The target is a DUF6455 family protein from Rhizobium.

Target sequence: MSILNYFIRVNEHAMLLEAMTAKLGLTAHLEELPDHRNVMKRAGQRCLACSRPHDCADWLEDNDEPEQAPRFCRNRDLFARMRDQMLADQAAQNSL

Starting nanobody, numbered sequentially along its chain: DVQLVESGGGSVQAGGSLRLSCAASGKTFNIFIMGWFRQAPGKEREGVAAGLMKKGETYYADSVKGRFTVSLDNAENTVYLQMNSLKPEDTALYYCAALESDSDDGFGGDLEFYWGQGTQVTVSS

The predicted pose of the binder on its target:
């Protein structure tokens, strides 16, 4: 695999990961995590290993306000845990 | 955080030349690859050229070989794109991109990808 082709593949998967994170409403929550850089690095590794970038792009276009990532997403469990944590943090903040 | 700042875009007639530059600013760790993508209206984004920052090796899409040259300044985390013999089909928004890696060889490690906002290149016939 040429270096340019590797660069192209990494770029495509990075864009899809950011788009999925935004689509699920997790961008602000992730940026607030103290270890968010390590979380996103591991998520990027899982996403780069994914063989279905075109299916991911199609799903992102077809879904407006999803609550879950698609079944094929290698970060599906990560995203579910992050949404649970986000909702728990919101509940704790509201209990004054 | 790392920001990529592009410059050098503009309008030129076919056969002309332009030089793009892109510098990574902010706190960088280990930029492994810098390069260029482009996207024309109604088309998919495509890779144009890239370079290995430490080794200085450069790689090109077939459509631009012999016309475009990438130059690298590893000390300044900067990549250049010299575009010669421009054609109307080169008209696109040109994006700088950079890949950081925590691996010495840049493969199999933790990766972080950075993206510029793009600079317009327009080539009129």
């Amino acid at each position: 695999m040429s270096i340019l082709n590797y660069f192209i593949r990494v770029n495509e998967h990075a864009m899809l990961l950011e788009a999925m994170t935004a689509k699920l409403g997790l961008t602000a929550h992730l940026e607030e995590l103290p270890d968010h850089r390590n979380v996103m690095k591991r998520a990027g590794q899982r996403c780069l290993a994914c063989s279905r970038p075109h299916d991911c792009a199609d799903w992102l276009e077809d879904n407006d306000e999803p609550e879950q990532a698609p079944r094929f997403c290698r970060n599906r469990d990560l995203f579910a845990r992050m949404r649970d944590q986000m909702l728990a943090d919101q509940a704790a903040q509201n209990s004054l | 955080d790392v920001q990529l700042v592009e410059s050098g875009g503009g309008s030129v007639q076919a056969g002309g030349s332009l030089r793009l530059s892109c510098a990574a600013s902010g706190k960088t760790f280990n930029i492994f690859i810098m390069g260029w993508f482009r996207q024309a209206p109604g088309k998919e984004r495509e890779g144009v050229a890239a370079g290995l920052m430490k080794k200085g090796e450069t790689y090109y899409a077939d459509s631009v070989k012999g016309r475009f040259t990438v130059s690298l300044d590893n000390a300044e985390n900067t990549v250049y794109l010299q575009m010669n013999s421009l054609k109307p089909e080169d008209t696109a928004l040109y994006y700088c991109a950079a890949l950081e890696s925590d691996s010495d060889d840049g493969f199999g490690g933790d990766l972080e990808f950075y993206w510029g906002q793009g600079t317009q290149v327009t080539v009129s016939s």

All structures and binding effects described here are computed, and none has been measured.

The first round makes the swaps L52K+F107N, and predicted binding goes down. In the starting design, which is the incumbent, the binder's L52 in CDR2 rests against target I3, while its F107 in CDR3 lies against target I3 and Y6. The variant has no reliable pose, so its contacts are unknown. Placing a charge and an amide beside these largely nonpolar helix residues plausibly costs hydrophobic contact.

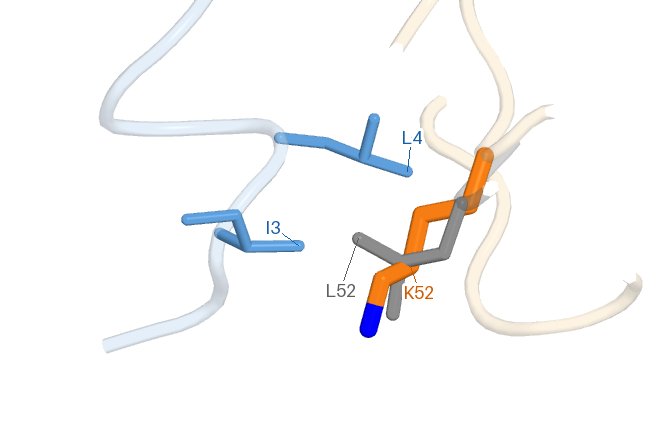
L52K near target I3 and L4, with the old side chain in gray, the new one in orange and target residues in blue. Dashes in these pictures mark polar contacts in a single prediction; only those that persist from model to model count as bonds in the text.

For G35E+L111I, the predicted binding verdict is strongly unfavorable. The binder's G35 in CDR1 only grazes target F7, and its L111 in CDR3 brushes target Y6, K41 and L48. The new complex is too uncertain to interpret. Leucine to isoleucine is a modest change, whereas glutamate brings bulk and charge to a spot that may have room for neither, though the pair does not separate these effects.

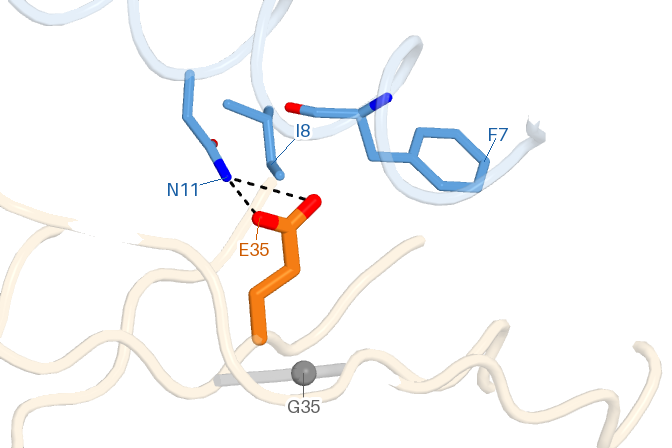
G35E with target F7, I8 and N11.

L52I+G106L is a predicted loss for binding. The swaps alter the leucine that meets target I3 and a CDR3 glycine lying just within reach of target Y6, and no dependable pose emerges. Isoleucine is as nonpolar as leucine, so the cause may lie in its different branching, or in the flexibility the loop gives up with its glycine.

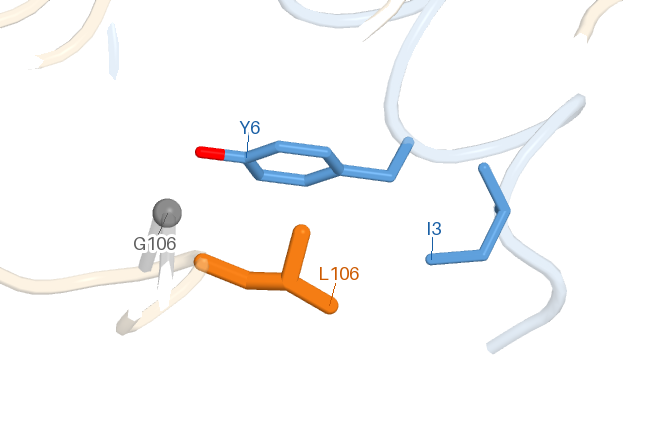
G106L near target I3 and Y6, with the variant laid onto the earlier design's pose.

Our model suggests that A97V+F113Q hinders recognition of the target. Both positions belong to the binder's CDR3: A97 sits against target F7, and F113 spreads across target F7, V10, N11 and A14. The variant cannot be placed with confidence. Glutamine is probably a poor substitute for a ring on this mostly nonpolar helix face, and valine may crowd target F7.

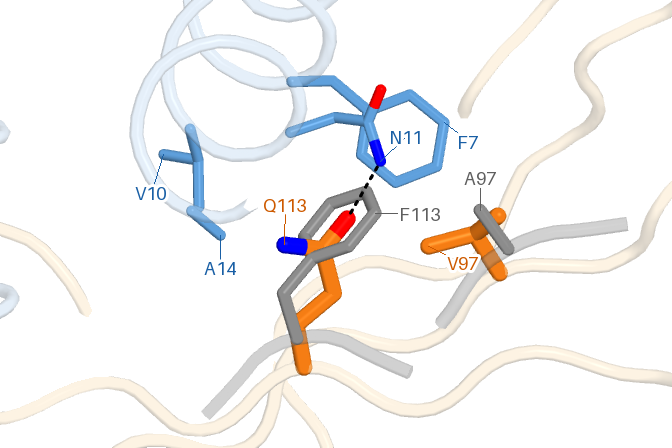
F113Q+A97V with target F7, V10, N11 and A14.

Computed for A50M+F107K: much weaker binding to the target. The binder's A50 in CDR2 is another small residue touching target F7, and methionine may be too long for that space. Lysine, like asparagine earlier, removes the ring that meets target I3 and Y6. Without a trustworthy pose, either explanation remains an inference.

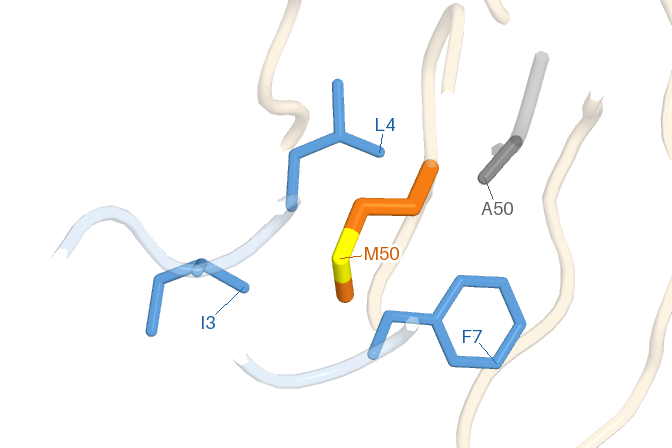
A50M with target I3, L4 and F7.

With L52N+Y59L, predicted binding falls. In the incumbent, both of these CDR2 side chains lean on target I3, and where their replacements sit is unresolved. Asparagine offers an isoleucine little nonpolar surface, which could account for the result. Leucine 52 has nevertheless been changed only alongside other residues, so its own contribution is uncertain.

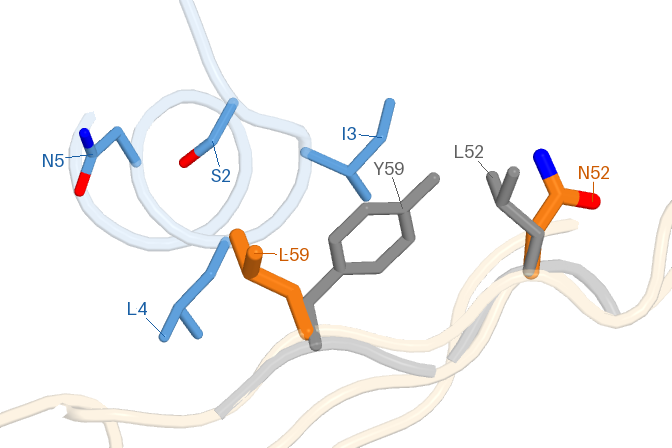
Y59L+L52N near target S2, I3, L4 and N5, with the variant laid onto the earlier design's pose.

Looking at Y59V+L99Y, the modelled effect on binding is unfavorable. The binder's Y59 touches target I3, and its L99 in CDR3 nestles among target Y6, F7 and V10. No convincing arrangement is found for the variant. Tyrosine at 99 would carry a hydroxyl into a nonpolar cluster, where it might lack a hydrogen-bond partner.

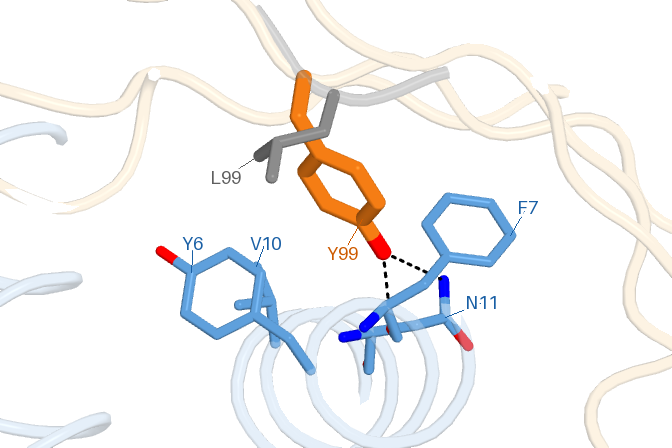
L99Y with target Y6, F7, V10 and N11.

A97L+L99Y is also computed to be a loss for binding, again without a settled pose. Both original side chains touch target F7, so enlarging them together may overfill the space around its ring. The recurrence of L99Y casts suspicion on the tyrosine, but each of its partner swaps could be harmful in itself.

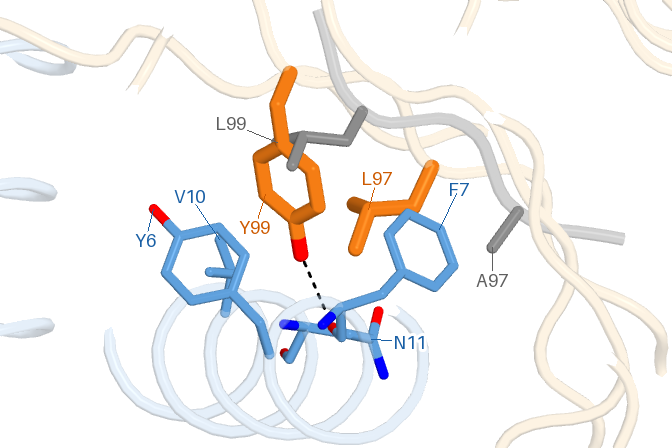
L99Y+A97L with target Y6, F7, V10 and N11.

The model suggests that A97Y+D110W severely hinders recognition of the target. The binder's A97 adjoins target F7, while its D110 in CDR3 lies along target K41 and hydrogen-bonds to target Q45. The variant's contacts cannot be established. Tyrosine is a large enlargement of a position where valine and leucine have already accompanied losses, so the result says little about tryptophan at 110 alone.

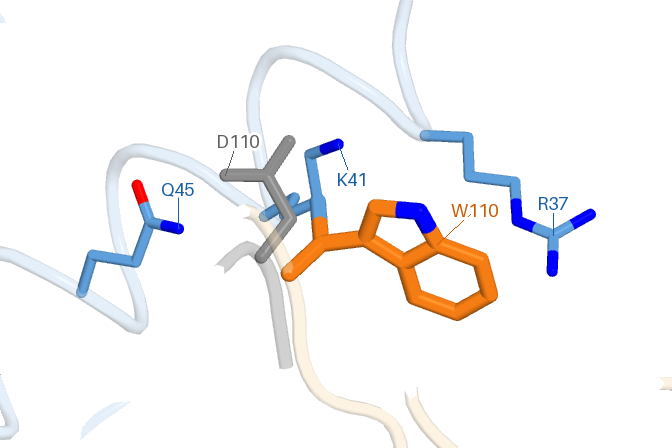
D110W with target R37, K41 and Q45.

Computed for G35P+Y114W: far weaker binding, with no credible pose. The binder's G35 is only marginally in contact with target F7, as is its CDR3 residue Y114 with target R37, so lost contacts explain little. Proline removes a backbone hydrogen-bond donor and restricts the chain, and may therefore disturb the nanobody's own fold.

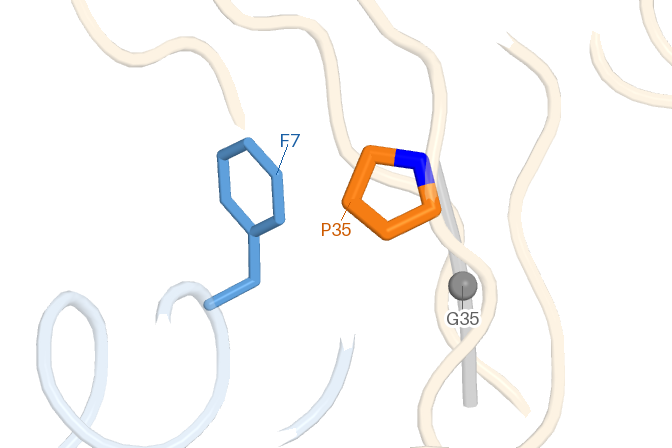
G35P beside target F7.

When E100D+L111M is introduced, predicted binding goes down. The binder's E100 in CDR3 forms a salt bridge with target R37, and its L111 skims target Y6, K41 and L48. Aspartate keeps the charge but has a shorter reach, which might strain the bridge. The variant's placement is too doubtful to test that idea, and the starting design is still the incumbent.

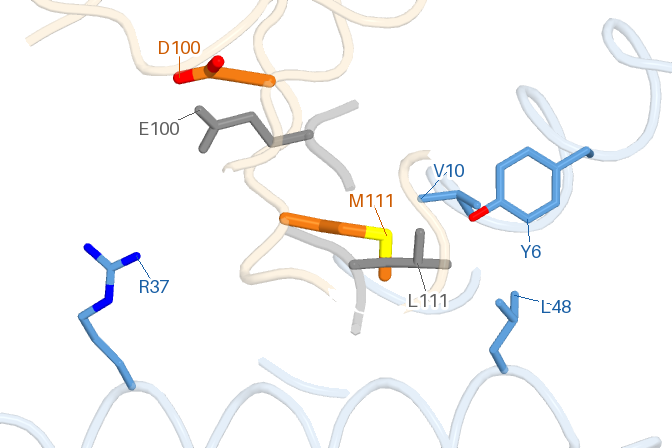
L111M+E100D with target Y6, V10, R37 and L48.

For D110F+L111V, the predicted binding verdict is strongly favorable, and the variant becomes the incumbent. Where the aspartate met target K41 and Q45, the binder's F110 now lies against target V10, G44, Q45 and L48. Its ring thus joins the target's N-terminal helix to a later helical stretch, where glycine 44 leaves room for a flat side chain. The binder's V111 makes only glancing contact with target R37 and K41.

Elsewhere, binder D102 gains a salt bridge to target K41. The hydrogen bond from the backbone of binder G109 to target Q45 disappears, as does the packing of framework W115 against target N11. The newly covered nonpolar surface probably outweighs these losses, although the valine may help by reshaping the loop.

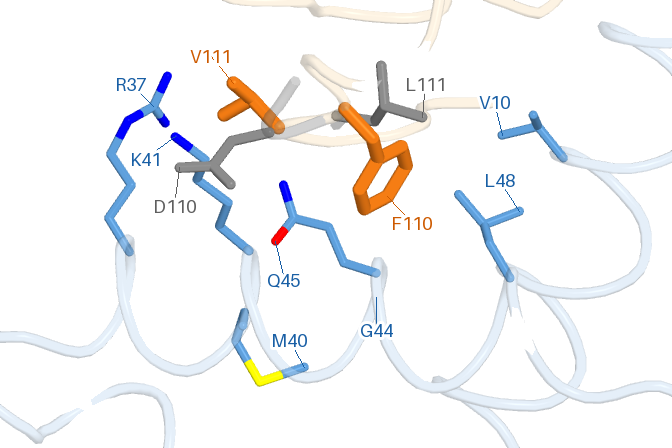
D110F+L111V with target V10, R37, M40, K41, G44, Q45 and L48.

Y59S+L99F is a predicted gain for binding, and both swaps are carried forward in the new incumbent. The binder's S59 exchanges the tyrosine's contact with target I3 for a hydrogen bond to the backbone of target L4. In the preceding design, binder L99 reaches target Y6 and F7, and F99 extends this to target V10. Phenylalanine supplies a ring without tyrosine's hydroxyl, which may suit this cluster.

The binder's A50, E57 and F110 pick up contacts with target L4, I3 and A14, respectively. Its F29 and E100 let go of target R37, and its F107 leaves target I3. With so much adjustment, neither swap can take sole credit.

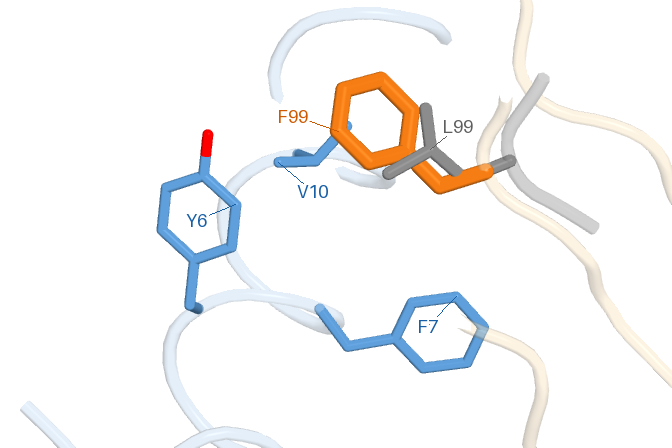
L99F with target Y6, F7 and V10.

Our model suggests that T58E+F107Y has no appreciable effect on recognition of the target, so the incumbent stays. Binder position 58 in CDR2 is at the fringe of target I3 with either side chain, and Y107 meets target Y6 just as F107 does. Since the asparagine and lysine variants both fare worse, keeping a ring at 107 seems to matter more than whether it bears a hydroxyl.

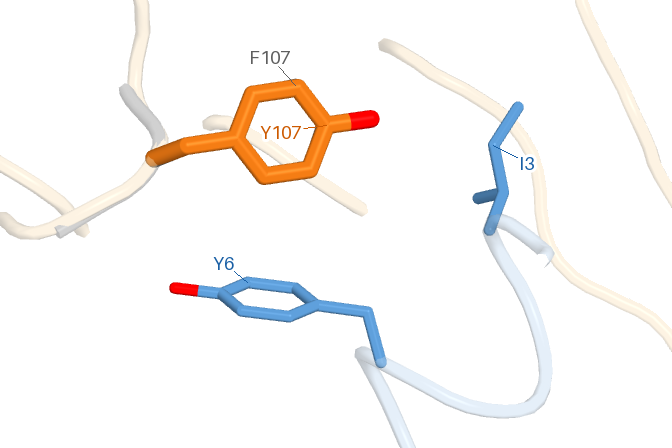
F107Y with target I3 and Y6.

Computed for S59Y+S103D: weaker binding to the target. Restoring the binder's tyrosine recovers its contact with target I3 but forfeits the hydrogen bond to the backbone of target L4. Binder A50, E57 and F110 also lose their contacts with target L4, I3 and Q45, respectively. New links from binder E100 to target R37, G108 to Q45 and F113 to A14 apparently do not compensate. CDR3 position 103 has no persistent target contact in either form, which points toward serine 59 as the useful residue, though an indirect effect of the added charge is possible.

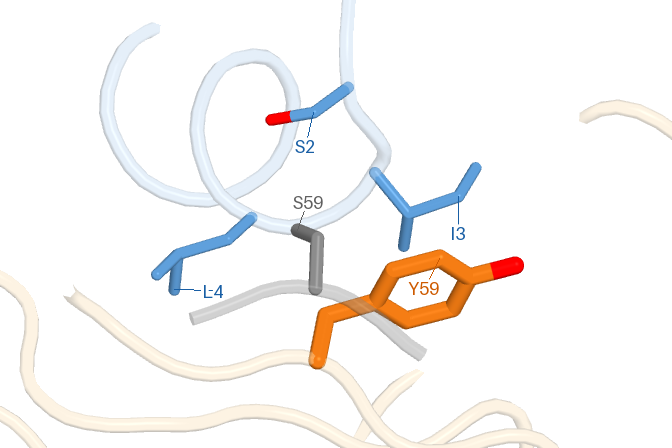
S59Y with target S2, I3 and L4.

With F110I+F113M, predicted binding declines. The binder's F110 covers target V10, A14, G44 and Q45, whereas I110 merely brushes target Y6 and K41. Its M113 keeps target V10 and adds A14, but gives up target F7 and N11. Binder I33 also loses target Y6, while S59 settles against target I3 and L4 and the G108 backbone bonds to target Q45. Both replacements are hydrophobic, so the loss suggests that the broad shape of a ring matters at one or both positions.

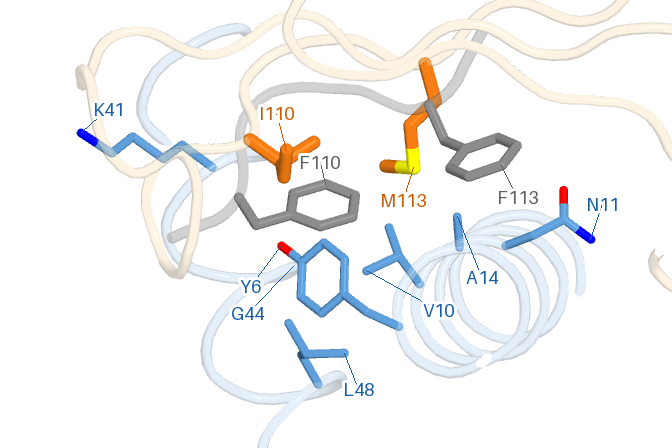
F110I+F113M with target Y6, V10, N11, A14, K41, G44 and L48.

Looking at A97P+V111P, the computed binding verdict is strongly unfavorable. The contacts do little to explain this. Binder P97 still touches target F7, P111 trades a faint contact with target K41 for a firmer one with target V10, and F29 regains target R37. Only the hydrogen bond from binder W115 to target N11 is lost elsewhere. The prolines may impose a backbone geometry that CDR3 accommodates poorly.

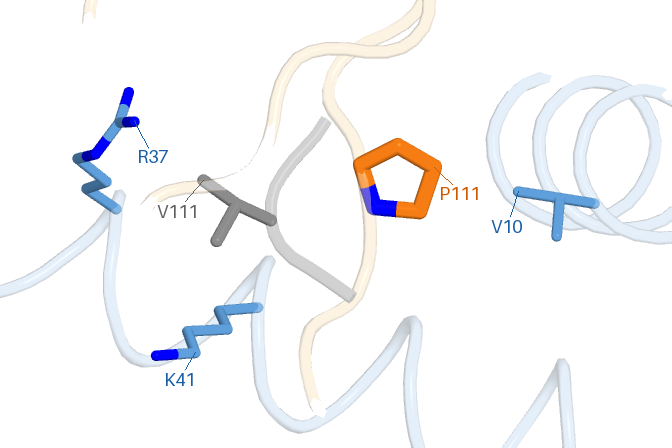
V111P with target V10, R37 and K41.

F99V+F110D is a large predicted loss for binding. The binder's V99 retains target F7 but no longer reaches target Y6 or V10. Its D110 turns to target K41 and Q45, leaving target V10, A14 and G44. Binder E100 recovers its salt bridge with target R37, and S59 draws close to target I3 and L4, but these gains seem a poor exchange for the nonpolar contact of the rings.

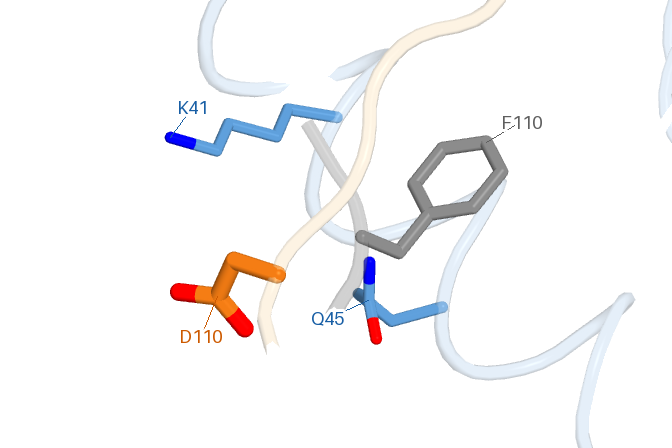
F110D near target K41 and Q45, with the old binder laid onto the new pose.

The model suggests that F99V+F110P hinders recognition of the target. Binder V99 touches target F7 and V10 but misses Y6, and P110 meets target V10 and L48 while abandoning A14, G44 and Q45. The binder's S59 and E100 make the same gains as in the previous round, but its F107 loses target Y6 and its W115 loses the hydrogen bond to target N11. The setback is smaller than with F99V+F110D, which differs only at 110. In this background, then, proline is preferred to aspartate, probably because it preserves some nonpolar contact.

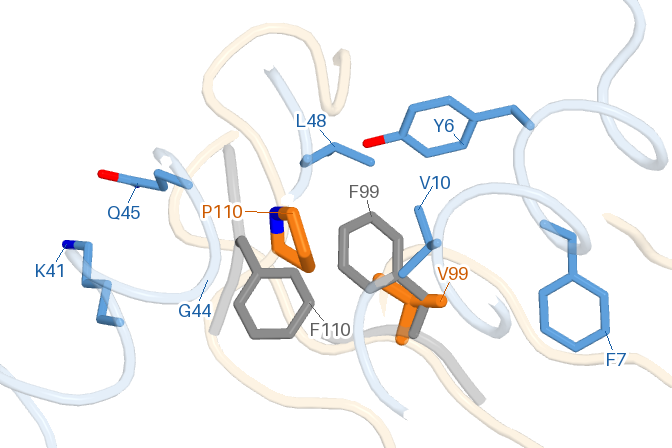
F110P+F99V with target Y6, F7, V10, K41, G44, Q45 and L48.

The best design overall carries Y59S+L99F+D110F+L111V. It is predicted to bind far better than the starting nanobody, although confidence in its modelled interface is only moderate.

Final sequence: DVQLVESGGGSVQAGGSLRLSCAASGKTFNIFIMGWFRQAPGKEREGVAAGLMKKGETSYADSVKGRFTVSLDNAENTVYLQMNSLKPEDTALYYCAAFESDSDDGFGGFVEFYWGQGTQVTVSS

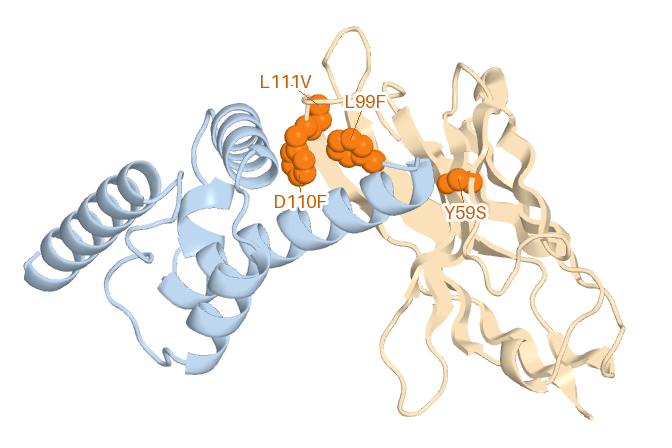
The whole final complex, with the target in pale blue, the binder in pale orange and the side chains that differ from the start as orange spheres.

The predictions favor a binder that encloses the nonpolar face of the target's N-terminal helix, from I3 to A14. Target F7 is its center, surrounded by the binder's I33, F37, A50, A97, F99 and F113. Phenylalanine is favored at binder positions 99 and 113, and at 110, where it links target V10 and A14 to G44 and Q45. Either phenylalanine or tyrosine at 107 serves to cover target Y6. At the start of the helix, the preferred binder has leucine 52 against target I3 and a small serine at 59 that can hydrogen-bond to the backbone of target L4.

Polar contacts border this core: binder D1 pairs with target R37 and D102 with target K41, while W115 hydrogen-bonds to target N11 and the G108 backbone to target Y6. Such contacts shift between designs, and regaining a salt bridge does not appear to make up for lost rings. Because the swaps come in pairs, advice on single positions remains an inference. With that limit, the predictions favor keeping binder G35, A50 and A97 small, and avoiding proline at 35, 97 and 111, tyrosine at 99, and charged, polar or smaller aliphatic replacements for the rings that cover the helix.